# A minibinder against the molybdopterin synthase sulfur carrier subunit

The target is the molybdopterin synthase sulfur carrier subunit from Planctomycetota: MQHLSDADRRRGRQTHLAPRPVPRAGLRPHARTGRPPQETHSRSGIIMIFHVRLFARARDLGGADHAALDLPNGATVADMRRRLVALHPQLADLAGKCAVAVDAEFADDNRVLTEGAEIALLPPVSGG

The starting design is a 63-residue minibinder: DFDFIIRVVEILAEYYKRARRQYKDEELLEYYKRVFYKAIEKLAEEHGLDAEELKRMFEELIQ

Predicted complex (target, then binder):
């Protein structure tokens, strides 16, 4: 048991029965771009433009080789899928079935997208 | 451990061949090759193997 959260334990912890959102987050004032404290300010960062490469059916439905998406810094692949569908509703059925690559590596929906990331929506490959 | 690495390369080659069979899109296939080459390079580095040799094996398997 060496690995206890004591080190990470902010003081004043309570029983683990988190009565509230992973504890402190719920209590932190929503960051209003004030100067640090920090982590809470990443929730709604600068809006950036990402270009998602489209192939096959997604390219046909999107009408282009890429889709430009506005996403906040810190957005995830899941956020990217949602924005893609919001801007291109005709992709709604397909976007959830496609794999996503970020910088030429398959990425799950929790992957955080950073500035300059190369993103591709890859069609499903049956098998397995 | 070497058998494991060979098996991984075989799996990637099978995935590539399935994608090629399902989609007639050369740009897509080139992108998959980039993805799999990068995966092979990382695998080789992690296991002290020759990445170029593994890539050659991949190319042979997808012939």
């Amino acid at each position: 048991m060496q690995h206890l959260s004591d080190a990470d334990r902010r003081r004043g912890r309570q029983t683990h029965l988190a009565p509230r959102p992973v504890p402190r987050a719920g209590l932190r004032p929503h960051a209003r771009t004030g100067r640090p404290p920090q982590e809470t300010h990443s929730r709604s960062g600068i809006i950036m433009i990402f270009h998602v490469r489209l192939f096959a059916r997604a390219r046909d439905l999107g009408g282009a080789d890429h889709a430009a998406l506005d996403l906040p810094n810190g957005a995830t692949v899941a956020d990217m899928r949602r924005r893609l569908v919001a801007l291109h509703p005709q992709l709604a059925d397909l976007a959830g079935k496609c794999a996503v690559a970020v910088d030429a590596e398959f990425a799950d929906d929790n992957r955080v997208l950073t500035e300059g990331a190369e993103i591709a929506l890859l069609p499903p490959v049956s098998g397995g | 451990d070497f058998d494991f690495i060979i098996r991984v390369v075989e799996i990637l080659a099978e995935y590539y061949k399935r994608a090629r069979r399902q989609y007639k899109d050369e740009e897509l296939l080139e992108y998959y090759k980039r993805v799999f080459y990068k995966a092979i390079e990382k695998l080789a580095e992690e296991h002290g193997l020759d990445a170029e040799e593994l890539k050659r094996m991949f190319e042979e398997l997808i012939q």

All structures and binding effects here are computed predictions, not measurements.

Binder helix 1 follows the target's C-terminal tail, P123 to G127, where binder R18, Q22 and Y23 hydrogen-bond to the backbone. Helix 2 lays L28, Y31, Y32, V35 and F36 across a hydrophobic surface that includes target F55, A104, F106 and L122. Around it, binder D25 and E27 face target arginines, while binder R34, K38 and K42 face target glutamates.

## Step 1: Y31S/Y32L

The predicted verdict on Y31S/Y32L is a large loss. Y31 covers target F55, A101, A120 and L122, whereas serine reaches only F55. L32 keeps target L122 but gives up F106 and the hydrogen bond to the P123 backbone. The binder shifts, plausibly because removing both rings leaves the hydrophobic surface poorly covered.

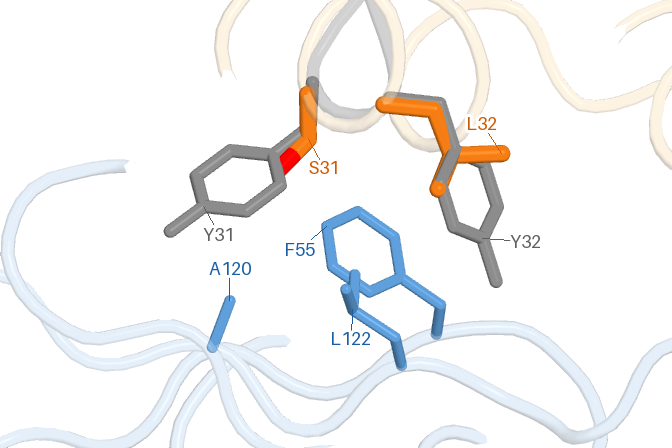
Y31S/Y32L beside target F55, A120 and L122, with old side chains gray, new ones orange and target residues blue. Dashes in these pictures mark polar contacts in a single prediction; some don't hold up in repeat predictions, and the text doesn't count them.

## Step 2: D25V/F36V

For D25V/F36V, the computed call is strongly unfavorable. D25, in the loop between the helices, pairs with target R59 and bonds to the A56 backbone, neither of which a valine side chain can do. V36 appears too short to reach target F106. Either loss could be responsible.

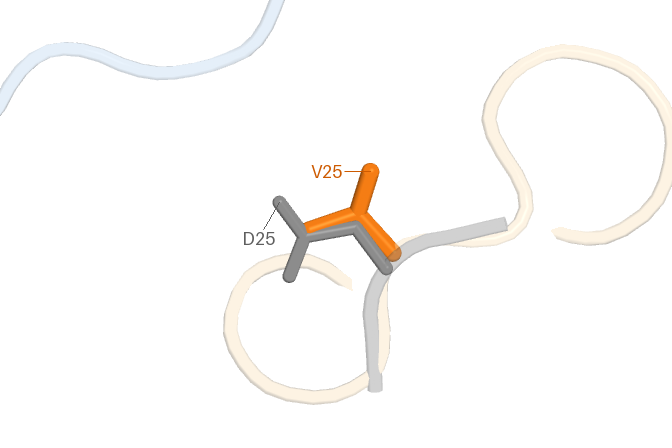
D25V, with no target residue close enough to be drawn.

## Step 3: Y15F/E27D

Introducing Y15F/E27D has little effect on predicted binding. In helix 1, F15 keeps target V125 but leaves F106. The shorter D27 still touches target F55 but loses the salt bridges to R53 and R59, suggesting that these are dispensable. The starting design stays the running best.

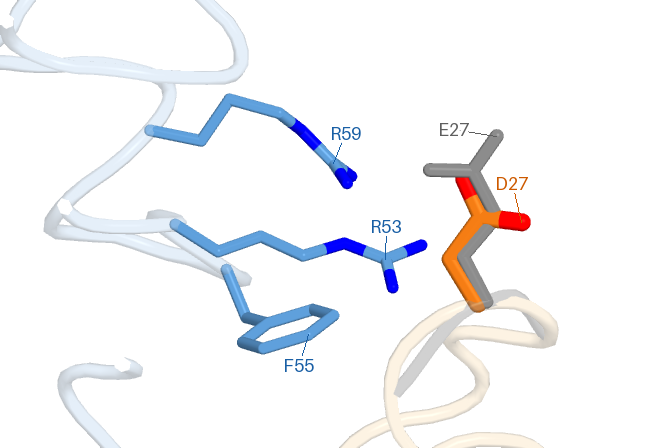
E27D with target R53, F55 and R59.

## Step 4: Q22Y/Y32G

Weaker binding is computed for Q22Y/Y32G. Q22 rests against target V125 and hydrogen-bonds to both the backbone and side chain of S126, while tyrosine finds no stable contact. Glycine removes everything Y32 offers the target and may also destabilize helix 2. New contacts between binder Y31 and target A104 do not compensate.

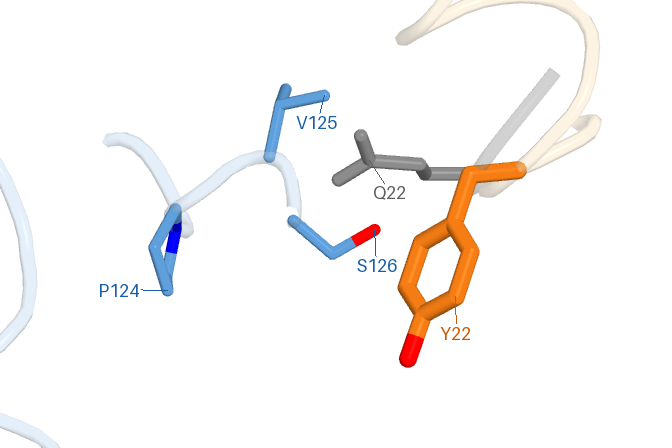
Q22Y beside target P124, V125 and S126.

## Step 5: Y32H/K42R

The Y32H/K42R variant is predicted to bind about as well as the running best, and is not kept. The binder shifts, H32 retains only target L122, and R42 lacks the lysine's salt bridge to target E105. The contacts do not explain why these losses cost so little.

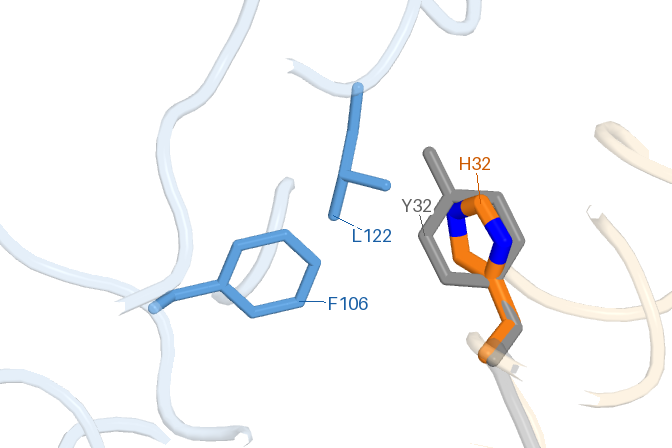
Y32H with target F106 and L122.

## Step 6: A19F/V35I

After A19F/V35I, the binder is expected to lose affinity. Both larger residues keep the same partners: target V125 for F19, and target A104 and F106 for I35. Elsewhere, binder R18, Y23 and D25 each lose an interaction, so the bulky ring may be disturbing the fit along the tail.

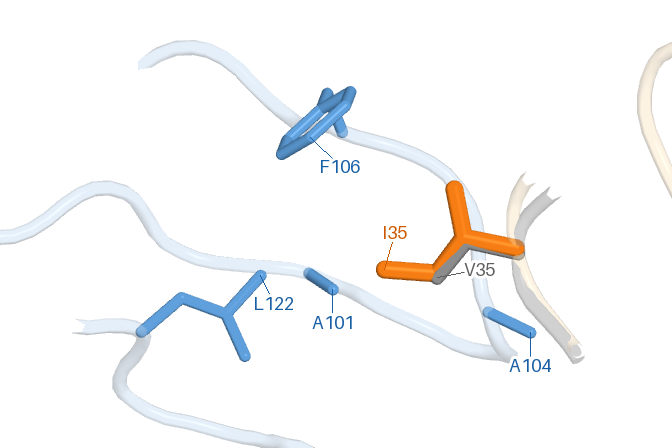
V35I among target A101, A104, F106 and L122.

## Step 7: Y15I/R18G/E27V/L28D

Y15I/R18G/E27V/L28D comes out as a large predicted loss. I15 keeps only target V125, G18 gives up the bond to target S126, and V27 has no lasting partner. D28 loses target P123 and places a charge against F55, probably a poor substitute for leucine. The binder shifts, and no single cause can be isolated.

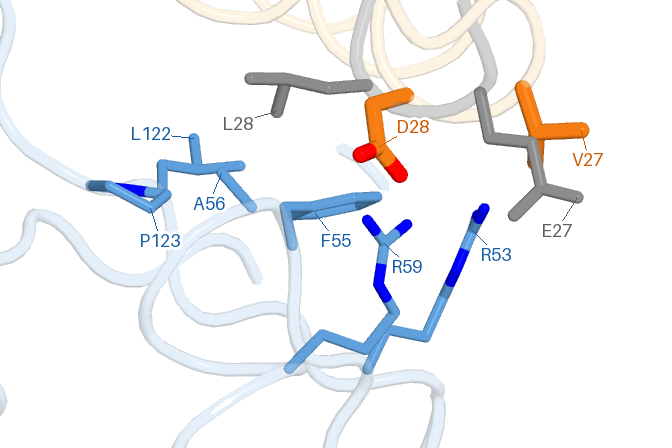
L28D and E27V near target R53, F55, R59 and P123.

## Step 8: A19I/E27R/Y31N/R34E

The modelled effect of A19I/E27R/Y31N/R34E is strongly unfavorable. The variant cannot be placed reliably, so its contacts are unknown. It removes the Y31 ring, enlarges residue 19 beside target V125, and reverses the charges that paired with target R53, R59 and E118. Any of these might contribute.

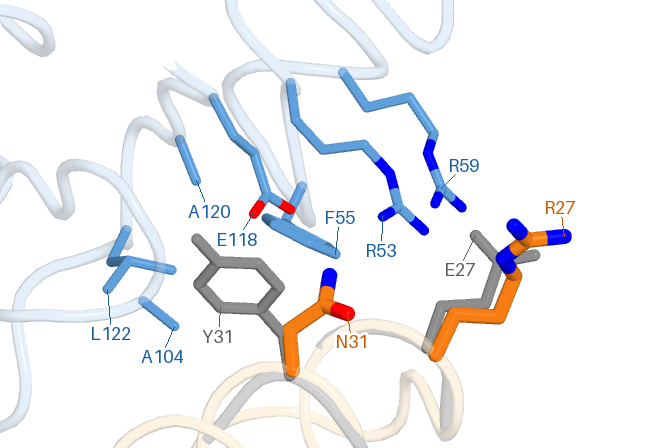
Y31N and E27R laid onto the earlier pose, near target R53, F55, R59 and L122.

## Step 9: R18K/Y31S

In this binder, R18K/Y31S greatly impairs predicted binding. K18 bonds to the target backbone at G127 instead of S126, and binder A19 and Q22 lose packing against the tail. S31 again touches only target F55. Together with step 1, this suggests that a small polar residue suits that surface poorly.

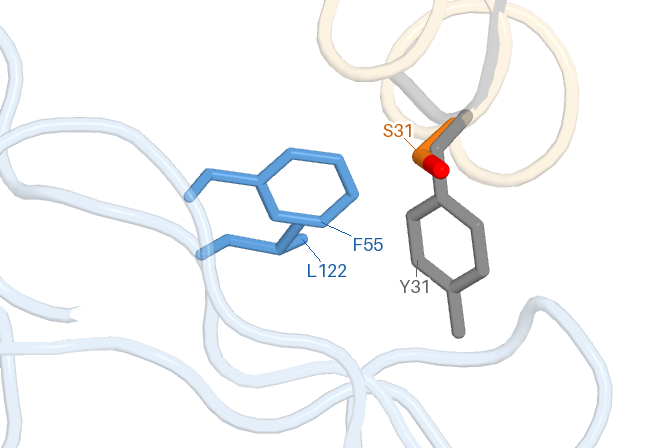
Y31S with target F55 and L122.

## Step 10: R18F/R34F/V35E/K42Y

Much weaker binding is computed for R18F/R34F/V35E/K42Y, and no dependable binding geometry emerges. Aromatic rings replace the side chains that bonded to target S126, E118 and E105. In the old arrangement, E35 would also press a charge against target A104 and F106, which is likely to be costly.

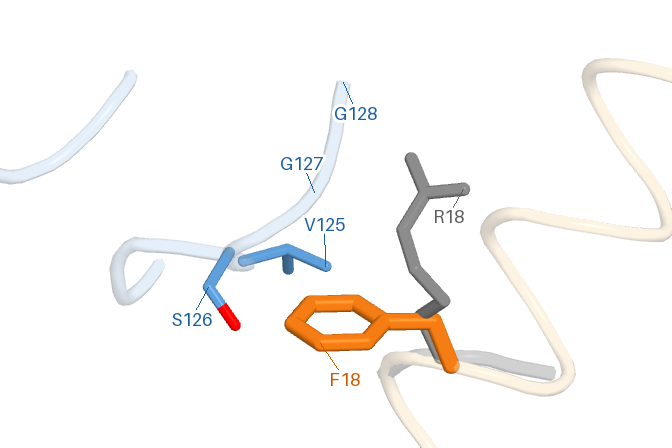
R18F laid onto the earlier pose, beside target V125 to G128.

## Step 11: D25H/Y32R/R34Q/F36Y

The D25H/Y32R/R34Q/F36Y variant is predicted to be a far weaker binder than the running best. H25 and Q34 touch target A56 and A104 but forfeit the salt bridges to R59 and E118. Y36 stays on target F106. R32 preserves the bond to target P123 without the tyrosine's packing, so that bond seems insufficient to keep the binder from shifting.

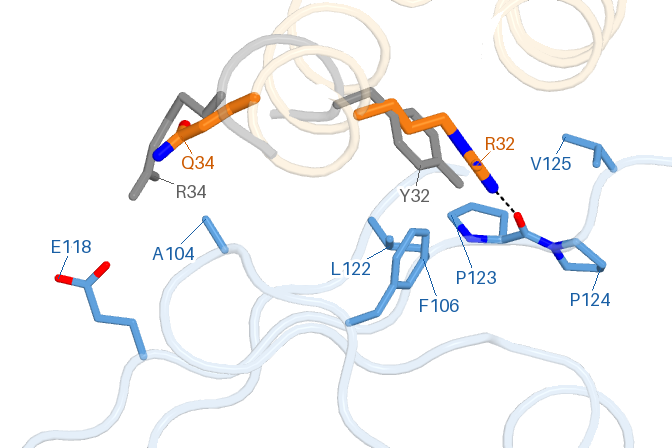
Y32R and R34Q near target A104, F106, E118, L122 and P123.

## Step 12: Y31V/V35I

The predicted verdict on Y31V/V35I is a gain, and this becomes the running best. V31 touches only target F55, as serine did, but is nonpolar and probably suits the ring better. I35 adds target A101, formerly covered by Y31, to A104 and F106. It lacked that contact in step 6, so shrinking residue 31 may make room for it. The gain comes although binder D25 loses its bond to target A56, and E27 its bridge to target R59.

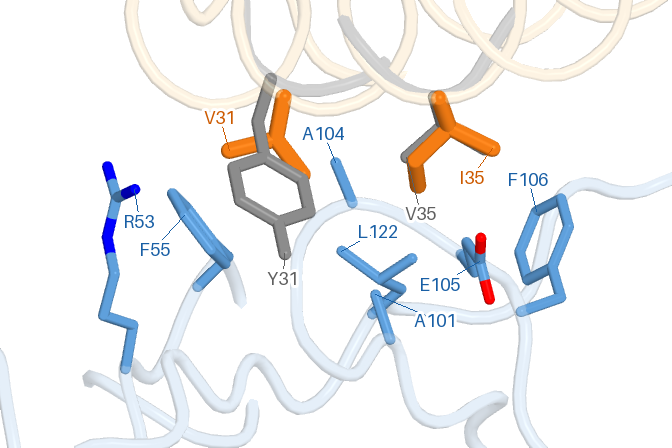
Y31V/V35I with target F55, A101, A104 and F106.

## Step 13: L12A/R18K/I35V/K42D

With L12A/R18K/I35V/K42D, affinity is expected to fall below that of the new running best. V35 gives up target A101, and D42 turns attraction to target E105 into likely repulsion. As the binder shifts, K18 moves from target G127 to V125, and A12 in helix 1 grazes target L17.

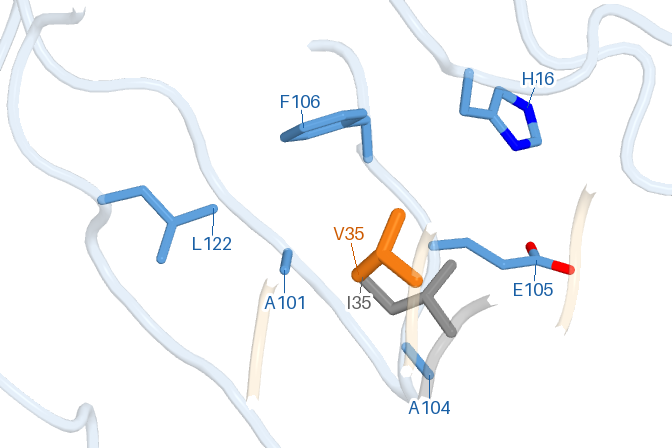
I35V near target A101, A104, E105 and F106.

## Step 14: Y15P/R18E/R34H/K42Y

For Y15P/R18E/R34H/K42Y, the computed call is strongly unfavorable. Proline hardly reaches target V125 and probably distorts helix 1. E18 gains a hydrogen bond to target S126, but binder Q22 loses its bond to that backbone. H34 and Y42 abandon the salt bridges to target E118 and E105.

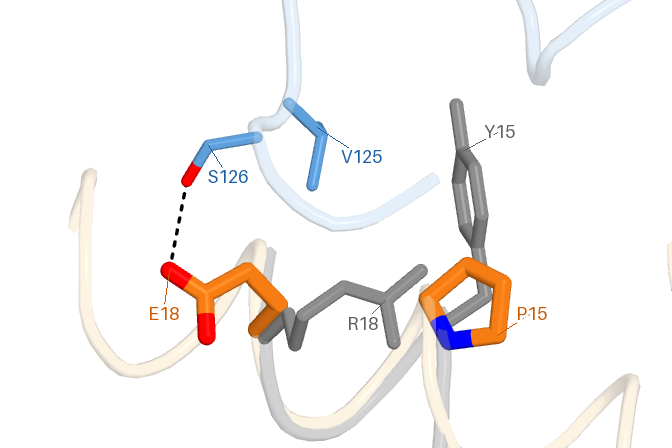
R18E and Y15P beside target V125 and S126.

## Step 15: E26P/E27R

Introducing E26P/E27R leaves predicted binding about the same, and the pair is not kept. Residue 26, at the start of helix 2, has no stable target contact in either form. R27 trades the bridge to target R53 for one to D65 and lies against F55. Its proximity to target R53 and R59, and the loss of binder D25's salt bridge, may offset that.

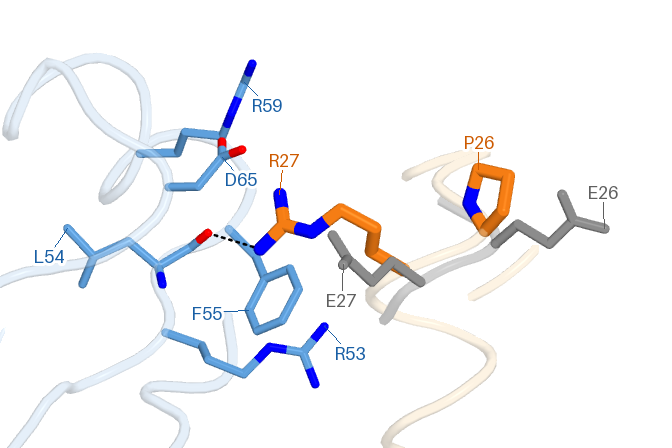
E26P/E27R with target R53, F55, R59 and D65.

## Step 16: A19F/I35V

Far weaker binding is computed for A19F/I35V. F19 still touches target V125, but the binder shifts and its Q22 loses that contact. V35 drops target A101, and binder K38 loses its bridge to target E105. As in step 6, phenylalanine may be too large at 19, though it is never tested alone.

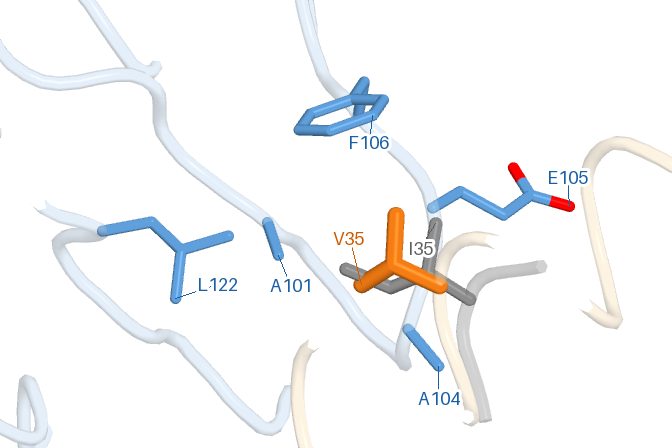
I35V among target A101, A104, F106 and L122.

## Step 17: A19V/E27R/A39Q/E45A

The A19V/E27R/A39Q/E45A variant is predicted to bind more strongly than the running best, and replaces it. V19 meets target V125 with modest added bulk, and binder R18 now joins it there. R27 again engages target F55 and D65 despite the nearby arginines, and adds a hydrogen bond to the L54 backbone. Further along helix 2, Q39 brushes target R20 and F106, while residue 45 remains without a partner. The binder shifts, costing Q22 its packing and Y32 its hydrogen bond. The credit belongs to the whole set.

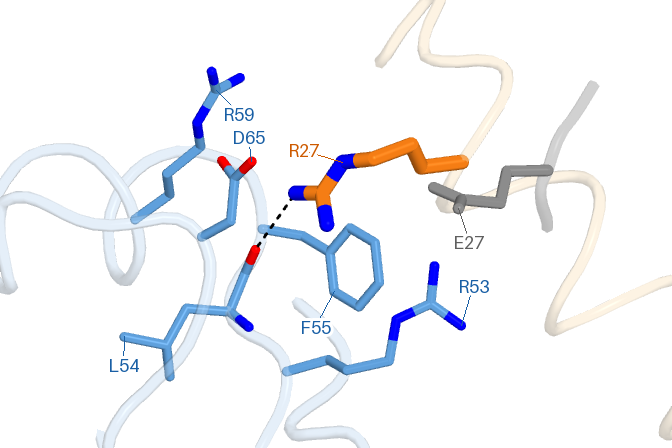
E27R with target R53, L54, F55, R59 and D65.

## The best design: A19V/E27R/Y31V/V35I/A39Q/E45A

The best design combines steps 12 and 17. Its interface is modelled with confidence, and it is predicted to bind far better than the start.

Its sequence is: DFDFIIRVVEILAEYYKRVRRQYKDERLLEVYKRIFYKQIEKLAAEHGLDAEELKRMFEELIQ

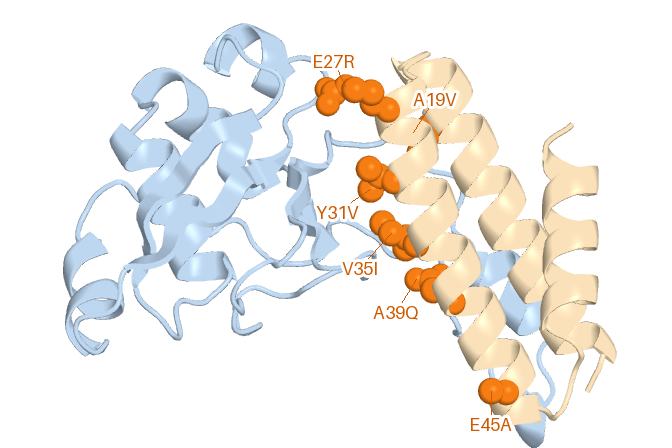
The final complex, with the target pale blue, the binder pale orange and side chains that differ from the start as orange spheres.

## What this target wants

The predictions favor a nonpolar face on helix 2, with L28 and V31 on target F55, and Y32, I35 and F36 around target F106. Fit appears to matter more than size, since V31 with I35 beats the original pair, although I35's contact with target A101 does not persist in the final design.

Along the target's tail, they favor Q22 and Y23 as backbone hydrogen-bond partners, with an aromatic residue at 15, arginine at 18 and a small hydrophobic residue at 19 around target V125. At the rim, they favor basic side chains facing acids: binder R27 with target D65, R34 with target E118, and K38 and K42 with target E105. Some salt bridges appear expendable, including the original ones at 27 and 42.

Because substitutions always come in groups, the warnings are inferences. The predictions argue against small polar residues at binder position 31, acids at 28, 35 or 42, glycine or arginine at 32, phenylalanine at 19, proline in helix 1, and giving up the salt bridge between binder R34 and target E118.